Side-chain changes in a nanobody against a Bacillales DUF3658 protein

The surface covered by the nanobody was a mostly helical face of a DUF3658 domain-containing protein from Bacillales. It comprised an acidic stretch near the N-terminus and a second helical stretch in which aromatic side chains lay among arginines and glutamates. All structures and binding outcomes described here were computed, and none was measured.

Target sequence: MQAVNENYYDDLIVRTAHKLHAKQKEKEFIKSGRIIGDVYGQIDTSVGDAFLEYRLRSLVYEGVFEIKGIPKGMRYYSVKLK

Starting nanobody sequence: QVQLVETGGGLVQAGGSLRLSCAASGSTSSINDMGWFRQAPGKEREFVATIILSDGITYYADSVKGRFTISRDNGKNMVYLQMHSLKPEDTAIYYCAAEKRRRVNGLRGIKYWGQGTQVTVSS

In silico complex, binder last:
């Protein structure tokens, strides 16, 4: 149904994280659910939050984000742009 | 440098089951995740399921949760998609995908795609 353009969604996740960090007095970890929720609210497609979480995890593995917490299918971990 | 070959597609009646297989070969040592996408006629390719190879964590599209299970073969670059309770809406070409991890910070992984296998679910 909706196109899966991973570059677009990855870039949006990173840009969203930059905006959230800019609101912080000091750069701190952001709950993964906050980033995913803000990204989901910016798109018109129904790619689903599971796909977005998968992409966030991929960005952690690539070293774009530092992670705090245990990301085992739950939204109780936090990330911070490196 | 990664080749992906899907097998297991076919024609089934609604309510039926199929098991898709995907074999990865070539430069497979840095594959981060493997999964499945699908494309129905006149529609864009959509995410179905993925498994993270390092820890086995899985992600599913809402439309397939509870009906599809992704799994992998230990020590081999094989993933499977077990499909149950198939619906006509599941009719599509199913593509295996693999993403290789990059070693340079800030870069996204490289995505590889198979040729696809047709799944047709008749009512």
């Amino acid at each position: 149904m909706q196109a899966v353009n991973e570059n677009y969604y990855d870039d949006l996740i990173v840009r969203t994280a930059h905006k959230l960090h800019a609101k912080q007095k000091e750069k701190e970890f952001i709950k993964s659910g906050r980033i995913i929720g803000d990204v989901y609210g910016q798109i018109d497609t129904s790619v689903g939050d599971a796909f977005l979480e998968y992409r966030l995890r991929s960005l952690v593995y690539e070293g774009v984000f530092e992670i705090k917490g245990i990301p085992k299918g739950m939204r109780y971990y936090s990330v911070k742009l490196k | 440098q990664v080749q992906l070959v899907e097998t297991g597609g076919g024609l089934v009646q609604a309510g039926g089951s199929l098991r898709l297989s995907c074999a990865a070969s070539g430069s497979t040592s840095s594959i981060n995740d493997m999964g499945w996408f699908r494309q129905a006629p006149g529609k864009e390719r959509e995410f179905v399921a993925t498994i993270i190879l390092s820890d086995g964590i899985t992600y599913y599209a809402d439309s397939v949760k509870g009906r599809f299970t992704i799994s992998r073969d230990n020590g081999k670059n094989m993933v499977y998609l077990q499909m149950h309770s198939l619906k006509p809406e599941d009719t599509a070409i199913y593509y295996c995908a693999a993403e290789k991890r990059r070693r340079v910070n800030g870069l996204r992984g490289i995505k590889y795609w198979g040729q696809g296998t047709q799944v047709t679910v008749s009512s």

Residues were numbered sequentially along each chain, not by an antibody scheme. In the starting model, binder residues from all three CDRs and the framework gathered around target Tyr54. Binder Asp55, Glu99, Arg108 and Lys111 formed salt bridges with target Arg57, Arg55, Asp11 and Glu6, respectively. This design was the first running best.

Ile52Phe changed a CDR2 residue that lay against target Tyr54 and Tyr61. The variant was predicted to bind better and became the running best. Phe52 kept both tyrosine contacts and also reached target Arg57 and Ser58, while binder Asn32 and Glu99 gained hydrogen bonds to target Glu62 and Ser58, respectively. A few packing contacts elsewhere were lost. The broad ring probably covered this part of the helix more fully than isoleucine had.

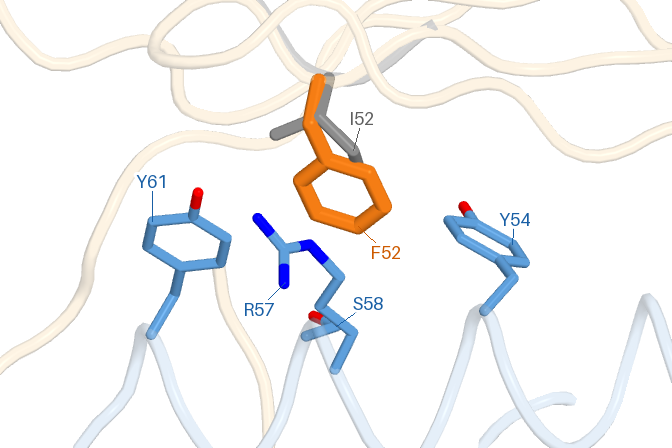
Ile52Phe beside target Tyr54, Arg57, Ser58 and Tyr61, with the old side chain gray, the new one orange and target residues blue. In every panel, a dashed line is a polar contact in that particular model; the description keeps to bonds found in a majority of the models.

Phe52Leu put an aliphatic side chain in place of the ring spanning target Tyr54, Arg57, Ser58 and Tyr61. Predicted binding was reduced. Leucine still met Tyr54 and Arg57 but fell short of Ser58 and Tyr61, suggesting that the site called for reach and a flat face as well as hydrophobicity.

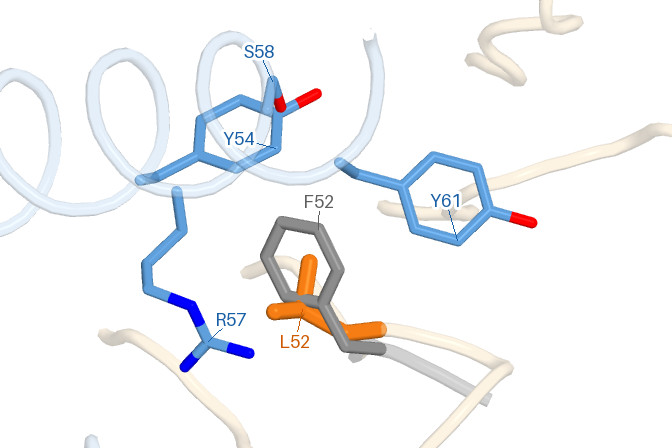
Phe52Leu with target Tyr54, Arg57, Ser58 and Tyr61.

Phe52Pro replaced the same ring, again at its seat between the two target tyrosines. This variant ranked far worse, and Phe52 stayed. The complex could not be modelled reliably, so no new contacts could be read. Proline offers little surface and restricts the backbone, and it may have both removed the packing and distorted CDR2.

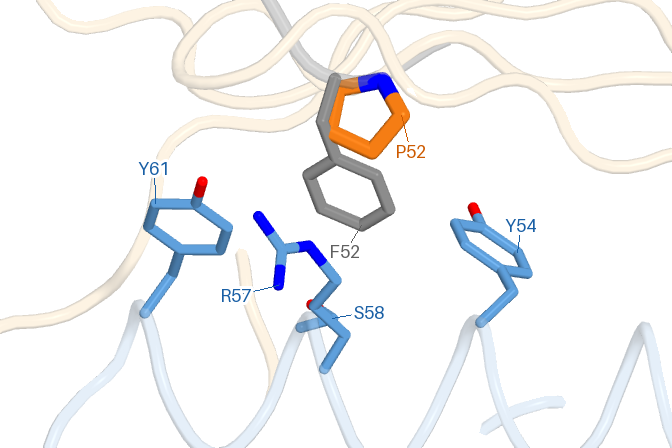
Phe52Pro laid onto the earlier design's pose, with target Tyr54, Arg57, Ser58 and Tyr61.

Tyr59Ile altered another CDR2 aromatic, which rested on target Glu53, Tyr54 and Arg57. The change was predicted to diminish binding greatly and was dropped. No dependable binding arrangement emerged. A plausible reading was that a short, beta-branched side chain could not stand in for a ring lying along the helix.

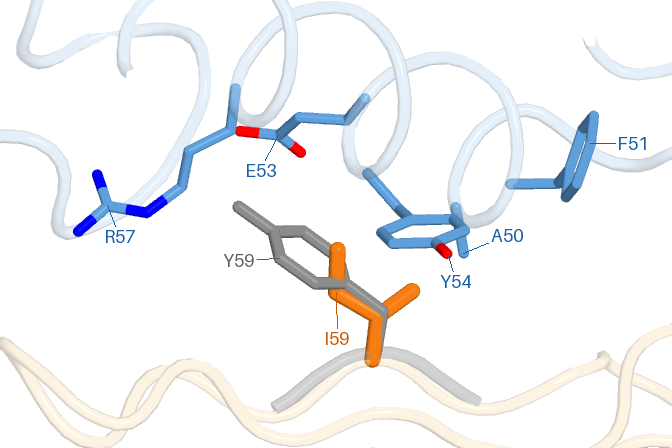
Tyr59Ile laid onto the earlier design's pose, with target Ala50, Phe51, Glu53, Tyr54 and Arg57.

Asp33Asn removed the charge from a CDR1 residue that only grazed target Tyr54 and Ser58. Predicted binding improved, and Asn33 was carried forward. The asparagine made the same faint contacts, so these did not explain the gain. A neutral amide may have been easier than a carboxylate to shield from water at the interface.

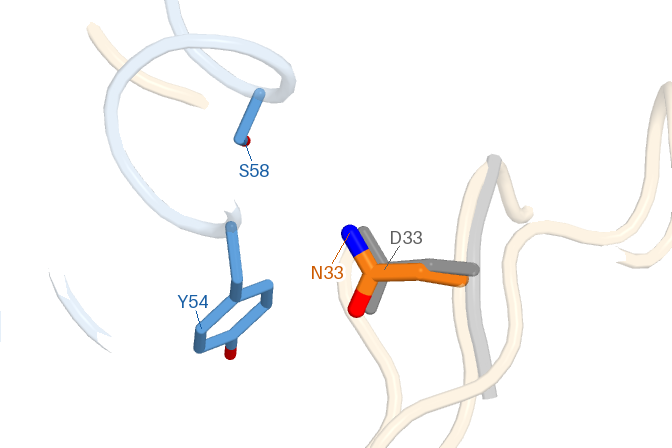
Asp33Asn with target Tyr54 and Ser58.

Arg101Pro changed a CDR3 residue that leaned on target Glu62. Predicted binding was essentially unchanged, and the running best stood. Proline touched Glu62 only lightly, and binder Trp113 picked up a contact with target Met1. The arginine's positive charge appeared dispensable despite its acidic neighbour.

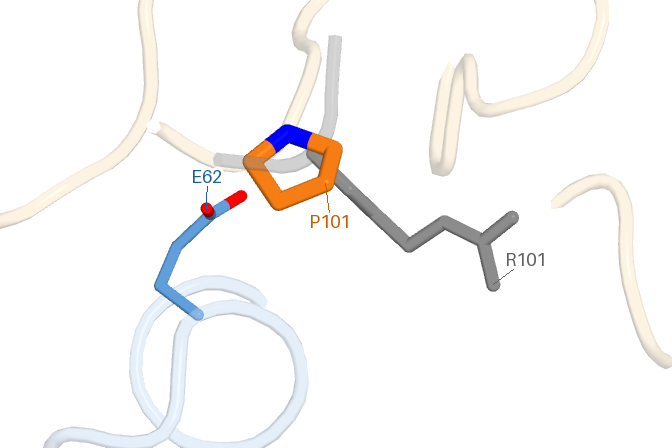
Arg101Pro with target Glu62.

Arg101Pro+Ile110Thr paired that replacement beside target Glu62 with one at a CDR3 isoleucine that had no lasting target contact. The variant ranked about level with the running best and was not kept. Pro101 again brushed Glu62, Thr110 found no steady partner, and binder Phe37 came against target Tyr54 without evident benefit.

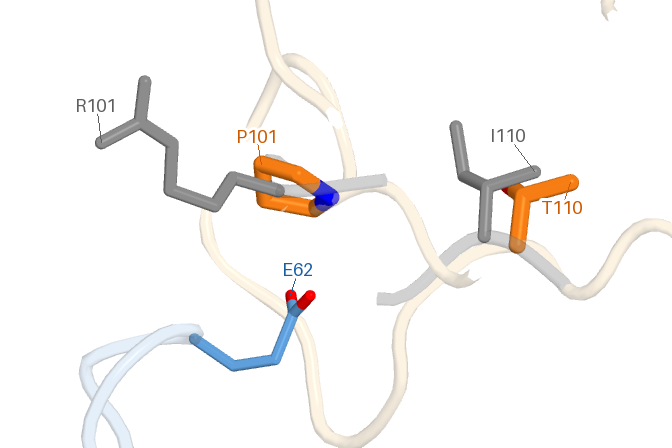
Arg101Pro+Ile110Thr with target Glu62.

Lys100Glu+Arg101Pro removed two positive CDR3 side chains near target Glu62, which the lysine skimmed and the arginine pressed against. The pair was predicted to be harmless but no improvement, and was set aside. Glu100 remained in marginal contact, while Pro101 sat against Glu62. Tolerance of a charge reversal suggested that these positions contributed little electrostatic attraction.

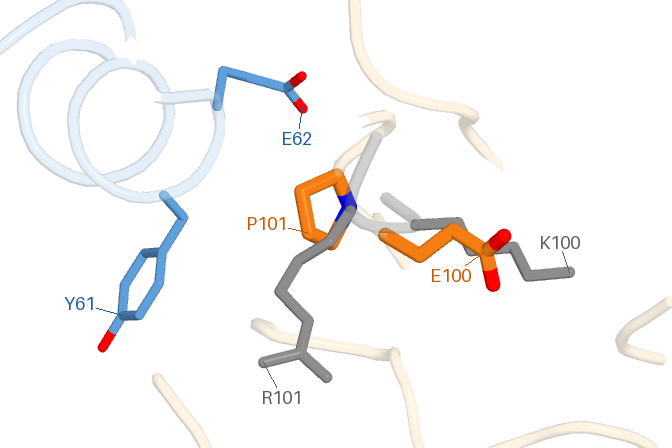
Lys100Glu+Arg101Pro with target Tyr61 and Glu62.

Gly109Ala added a methyl group to a CDR3 glycine at the fringe of target Glu62. Predicted binding stayed about the same, and glycine was retained. Ala109 made glancing contacts with target Asn7 and Arg55. Binder Tyr59 gained a hydrogen bond to target Arg57 as binder Arg108 lost a salt bridge to target Asp10, possibly an even trade.

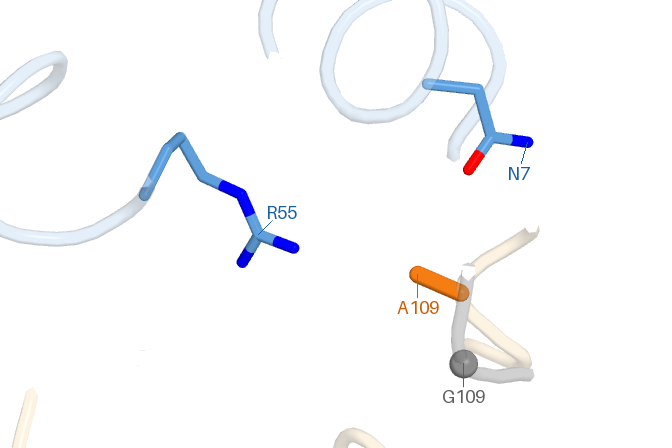
Gly109Ala with target Asn7 and Arg55, the old binder laid onto the new pose.

Ile110Thr was then made alone, at the CDR3 position that lacked a persistent target partner. It was predicted to be neutral and was not adopted. Threonine was no more engaged than isoleucine, consistent with a side chain outside the working interface.

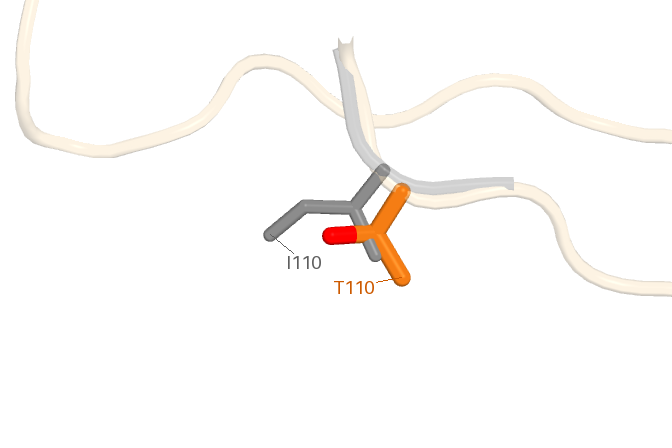
Ile110Thr, with no target residue close enough to be drawn.

Asn105Glu placed an acid at a CDR3 position that lightly touched target Glu62 and Gly63. The variant ranked about the same, leaving the running best in place. Glu105 settled against Gly63 and formed a salt bridge with target Lys82, and binder Asp55 gained a hydrogen bond to target Tyr61. However, binder Arg102 lost its backbone hydrogen bond to Glu62. That loss, or the cost of desolvating the new ion pair, may have cancelled any gain.

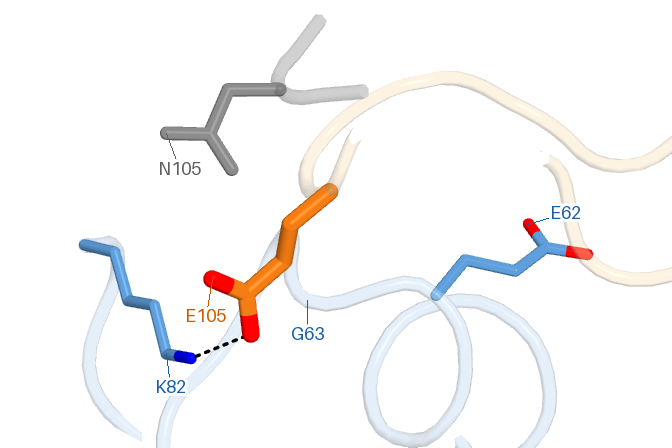
Asn105Glu with target Glu62, Gly63 and Lys82, the old binder laid onto the new pose.

Arg101Pro+Asn105Leu replaced both the arginine resting on target Glu62 and the asparagine skirting Glu62 and Gly63. The combination was predicted to boost binding and became the running best. Pro101 lay against Glu62, whereas Leu105 had no steady target contact. Binder Arg103 gained packing with Glu62 and a hydrogen bond to the backbone of target Tyr61, binder Phe37 met target Tyr54, and binder Arg108 lost its salt bridge to target Asp10. Since proline alone had been neutral, leucine seemed to matter, perhaps through loop shape, but whether it needed the proline was not tested.

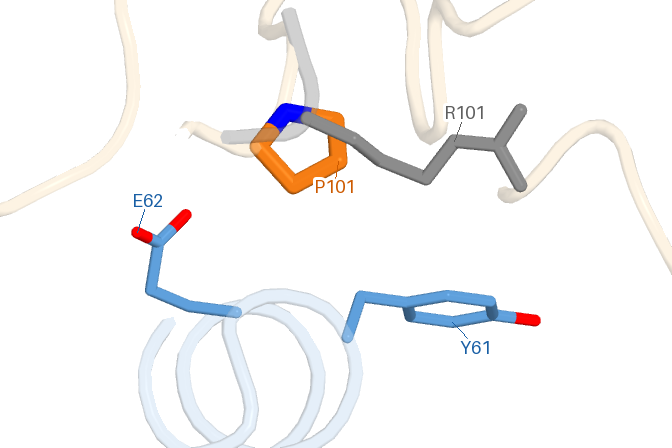
Arg101Pro with target Tyr61 and Glu62.

Gly109Leu introduced a bulky side chain where glycine had scarcely reached target Glu62. It was predicted to bind worse and was discarded. Leu109 contacted target Ser58 and Glu62, and the binder Arg108 backbone bonded to Glu62. In exchange, binder Pro101 and Arg102 lost contacts with Glu62, and Arg103 lost its bond to the target Tyr61 backbone. The added bulk appeared to displace a more useful part of CDR3.

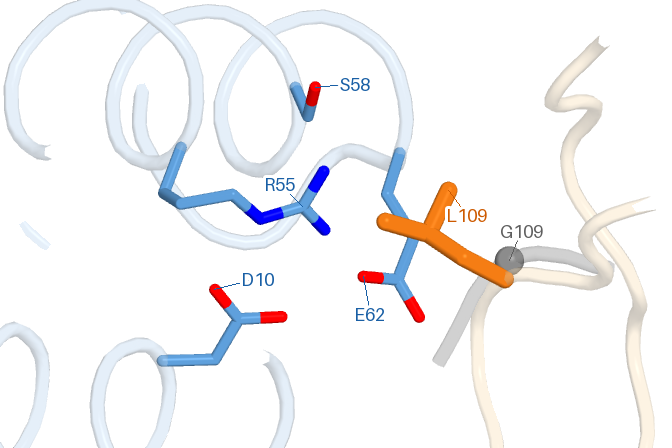
Gly109Leu with target Asp10, Arg55, Ser58 and Glu62.

Tyr59Asn exchanged the CDR2 ring lying across target Glu53, Tyr54 and Arg57 for a small amide. Predicted binding was reduced, so tyrosine stayed. Asn59 kept only the Tyr54 contact. Binder Ile57 came against target Arg57, but binder Arg103 lost hydrogen bonds to target Tyr61 and Glu62. With both a polar and an aliphatic replacement disfavored, the ring's broad coverage was the likely requirement.

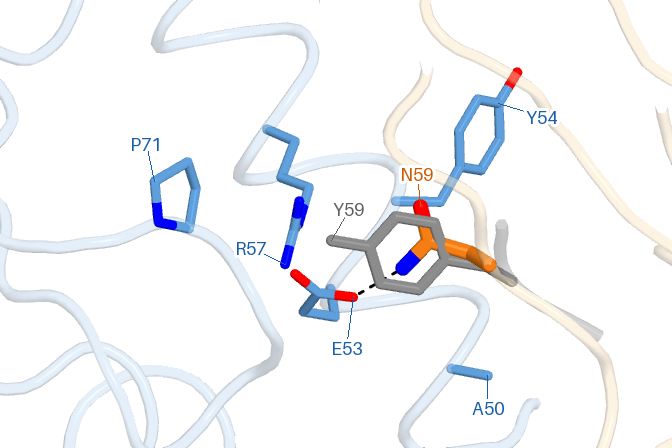
Tyr59Asn with target Ala50, Glu53, Tyr54, Arg57 and Pro71.

Phe52Gln+Ile57Leu changed two CDR2 residues, the phenylalanine on target Tyr54, Arg57 and Tyr61 and the isoleucine on target loop residues Pro71 and Lys72. The variant ranked far worse and was dropped. It could not be placed on the target with any certainty. Loss of the ring fitted the earlier results at position 52, although the effects of the two changes could not be separated.

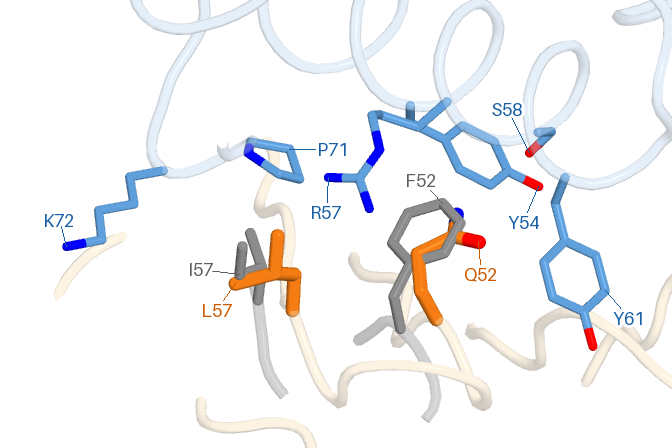
Phe52Gln+Ile57Leu laid onto the earlier design's pose, with target Tyr54, Arg57, Tyr61, Pro71 and Lys72.

Gly109Asp put a carboxylate on the CDR3 position just within reach of target Glu62. It was predicted to be harmful, and glycine remained. Asp109 touched Glu62 and made a backbone hydrogen bond to it, but this brought two negative charges together. Binder residues 101 to 103 lost the same contacts as with leucine, so crowding was probably the shared cause, with repulsion a possible further burden.

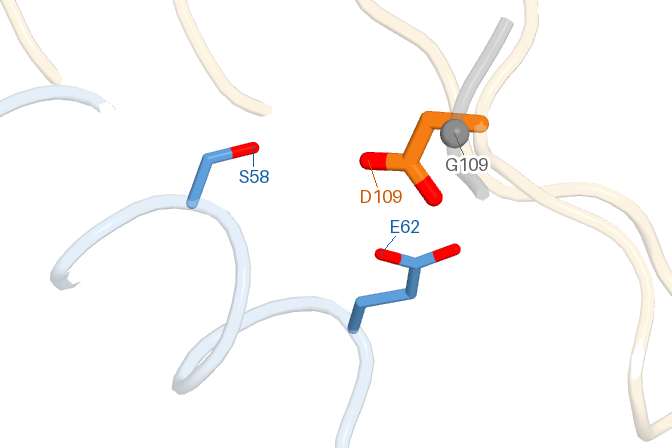
Gly109Asp with target Ser58 and Glu62.

Arg103His+Arg108Asn replaced two CDR3 arginines, the first hydrogen-bonded to target Tyr61 and Glu62 and the second salt-bridged to target Asp11. Predicted binding was about unchanged, and neither change was kept. His103 preserved the packing and backbone hydrogen bond with Glu62 and bonded to that residue's backbone in place of Tyr61's. Asn108 contacted and hydrogen-bonded to target Asp10. The new polar contacts apparently made up for the old ones.

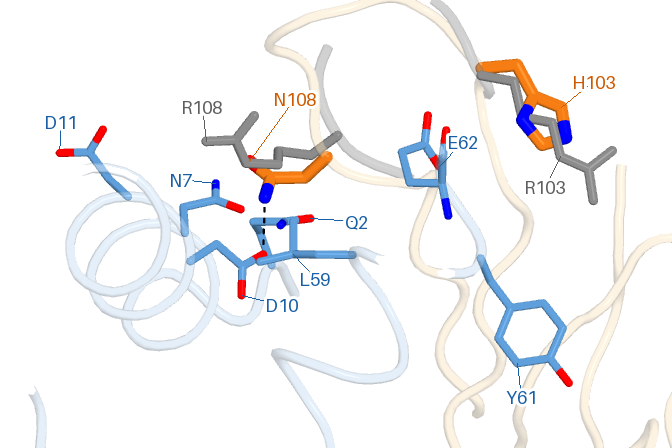
Arg103His+Arg108Asn with target Asn7, Asp10, Asp11, Tyr61 and Glu62.

Lys111Gln neutralized a CDR3 lysine that formed a salt bridge with target Glu6 and a hydrogen bond with target Tyr54, while lying near the like charge of target Arg55. The variant ranked worse, and lysine was retained. Gln111 made only faint contact with all three, and binder Phe37, Ser54 and Pro101 also lost contacts. The lysine's two polar links evidently outweighed any repulsion from Arg55.

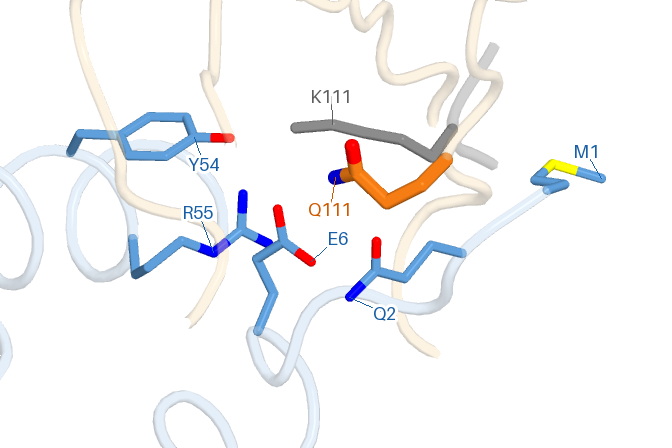
Lys111Gln with target Met1, Gln2, Glu6, Tyr54 and Arg55.

The best design overall carried Asp33Asn+Ile52Phe+Arg101Pro+Asn105Leu. It was predicted to bind far better than the starting nanobody, and its interface was modelled with confidence.

Final nanobody sequence: QVQLVETGGGLVQAGGSLRLSCAASGSTSSINNMGWFRQAPGKEREFVATIFLSDGITYYADSVKGRFTISRDNGKNMVYLQMHSLKPEDTAIYYCAAEKPRRVLGLRGIKYWGQGTQVTVSS

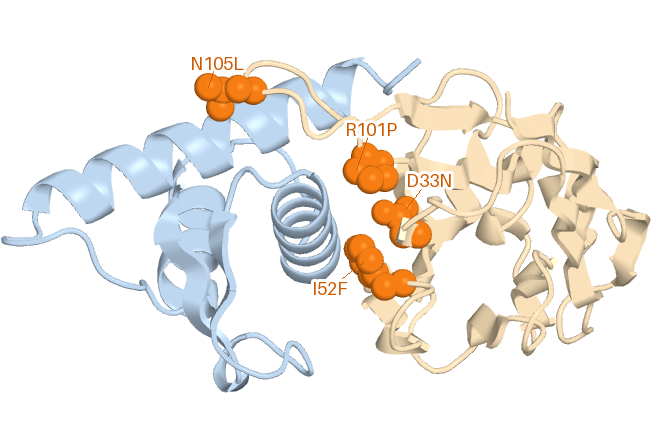
The whole final complex, with the target pale blue, the binder pale orange and the side chains that differ from the start as orange spheres.

Taken together, the predictions favored aromatic coverage of the target helix from Glu53 to Tyr61. Binder Phe52 and Tyr59 supplied it, with Phe37, Phe47 and Thr50 also surrounding target Tyr54. Nearby, they favored a neutral amide over an acid at binder position 33, and a lysine at 111 that could link target Glu6 and Tyr54. Salt bridges from binder Asp55 and Glu99 to target Arg57 and Arg55 were also present in the final model, but were never varied.

In CDR3, the predictions favored keeping binder residues 101 to 103 against target Tyr61 and Glu62, largely through hydrogen bonds involving the backbone, with Pro101 and Leu105 present together. Position 109 was best kept small, as glycine or, in an earlier background, alanine. Binder positions 100, 103, 108 and 110 tolerated the replacements tried, and an extra salt bridge from 105 brought no predicted gain. The changes to avoid were removing the ring at 52 or 59, placing a bulky or acidic side chain at 109, and giving up the lysine at 111.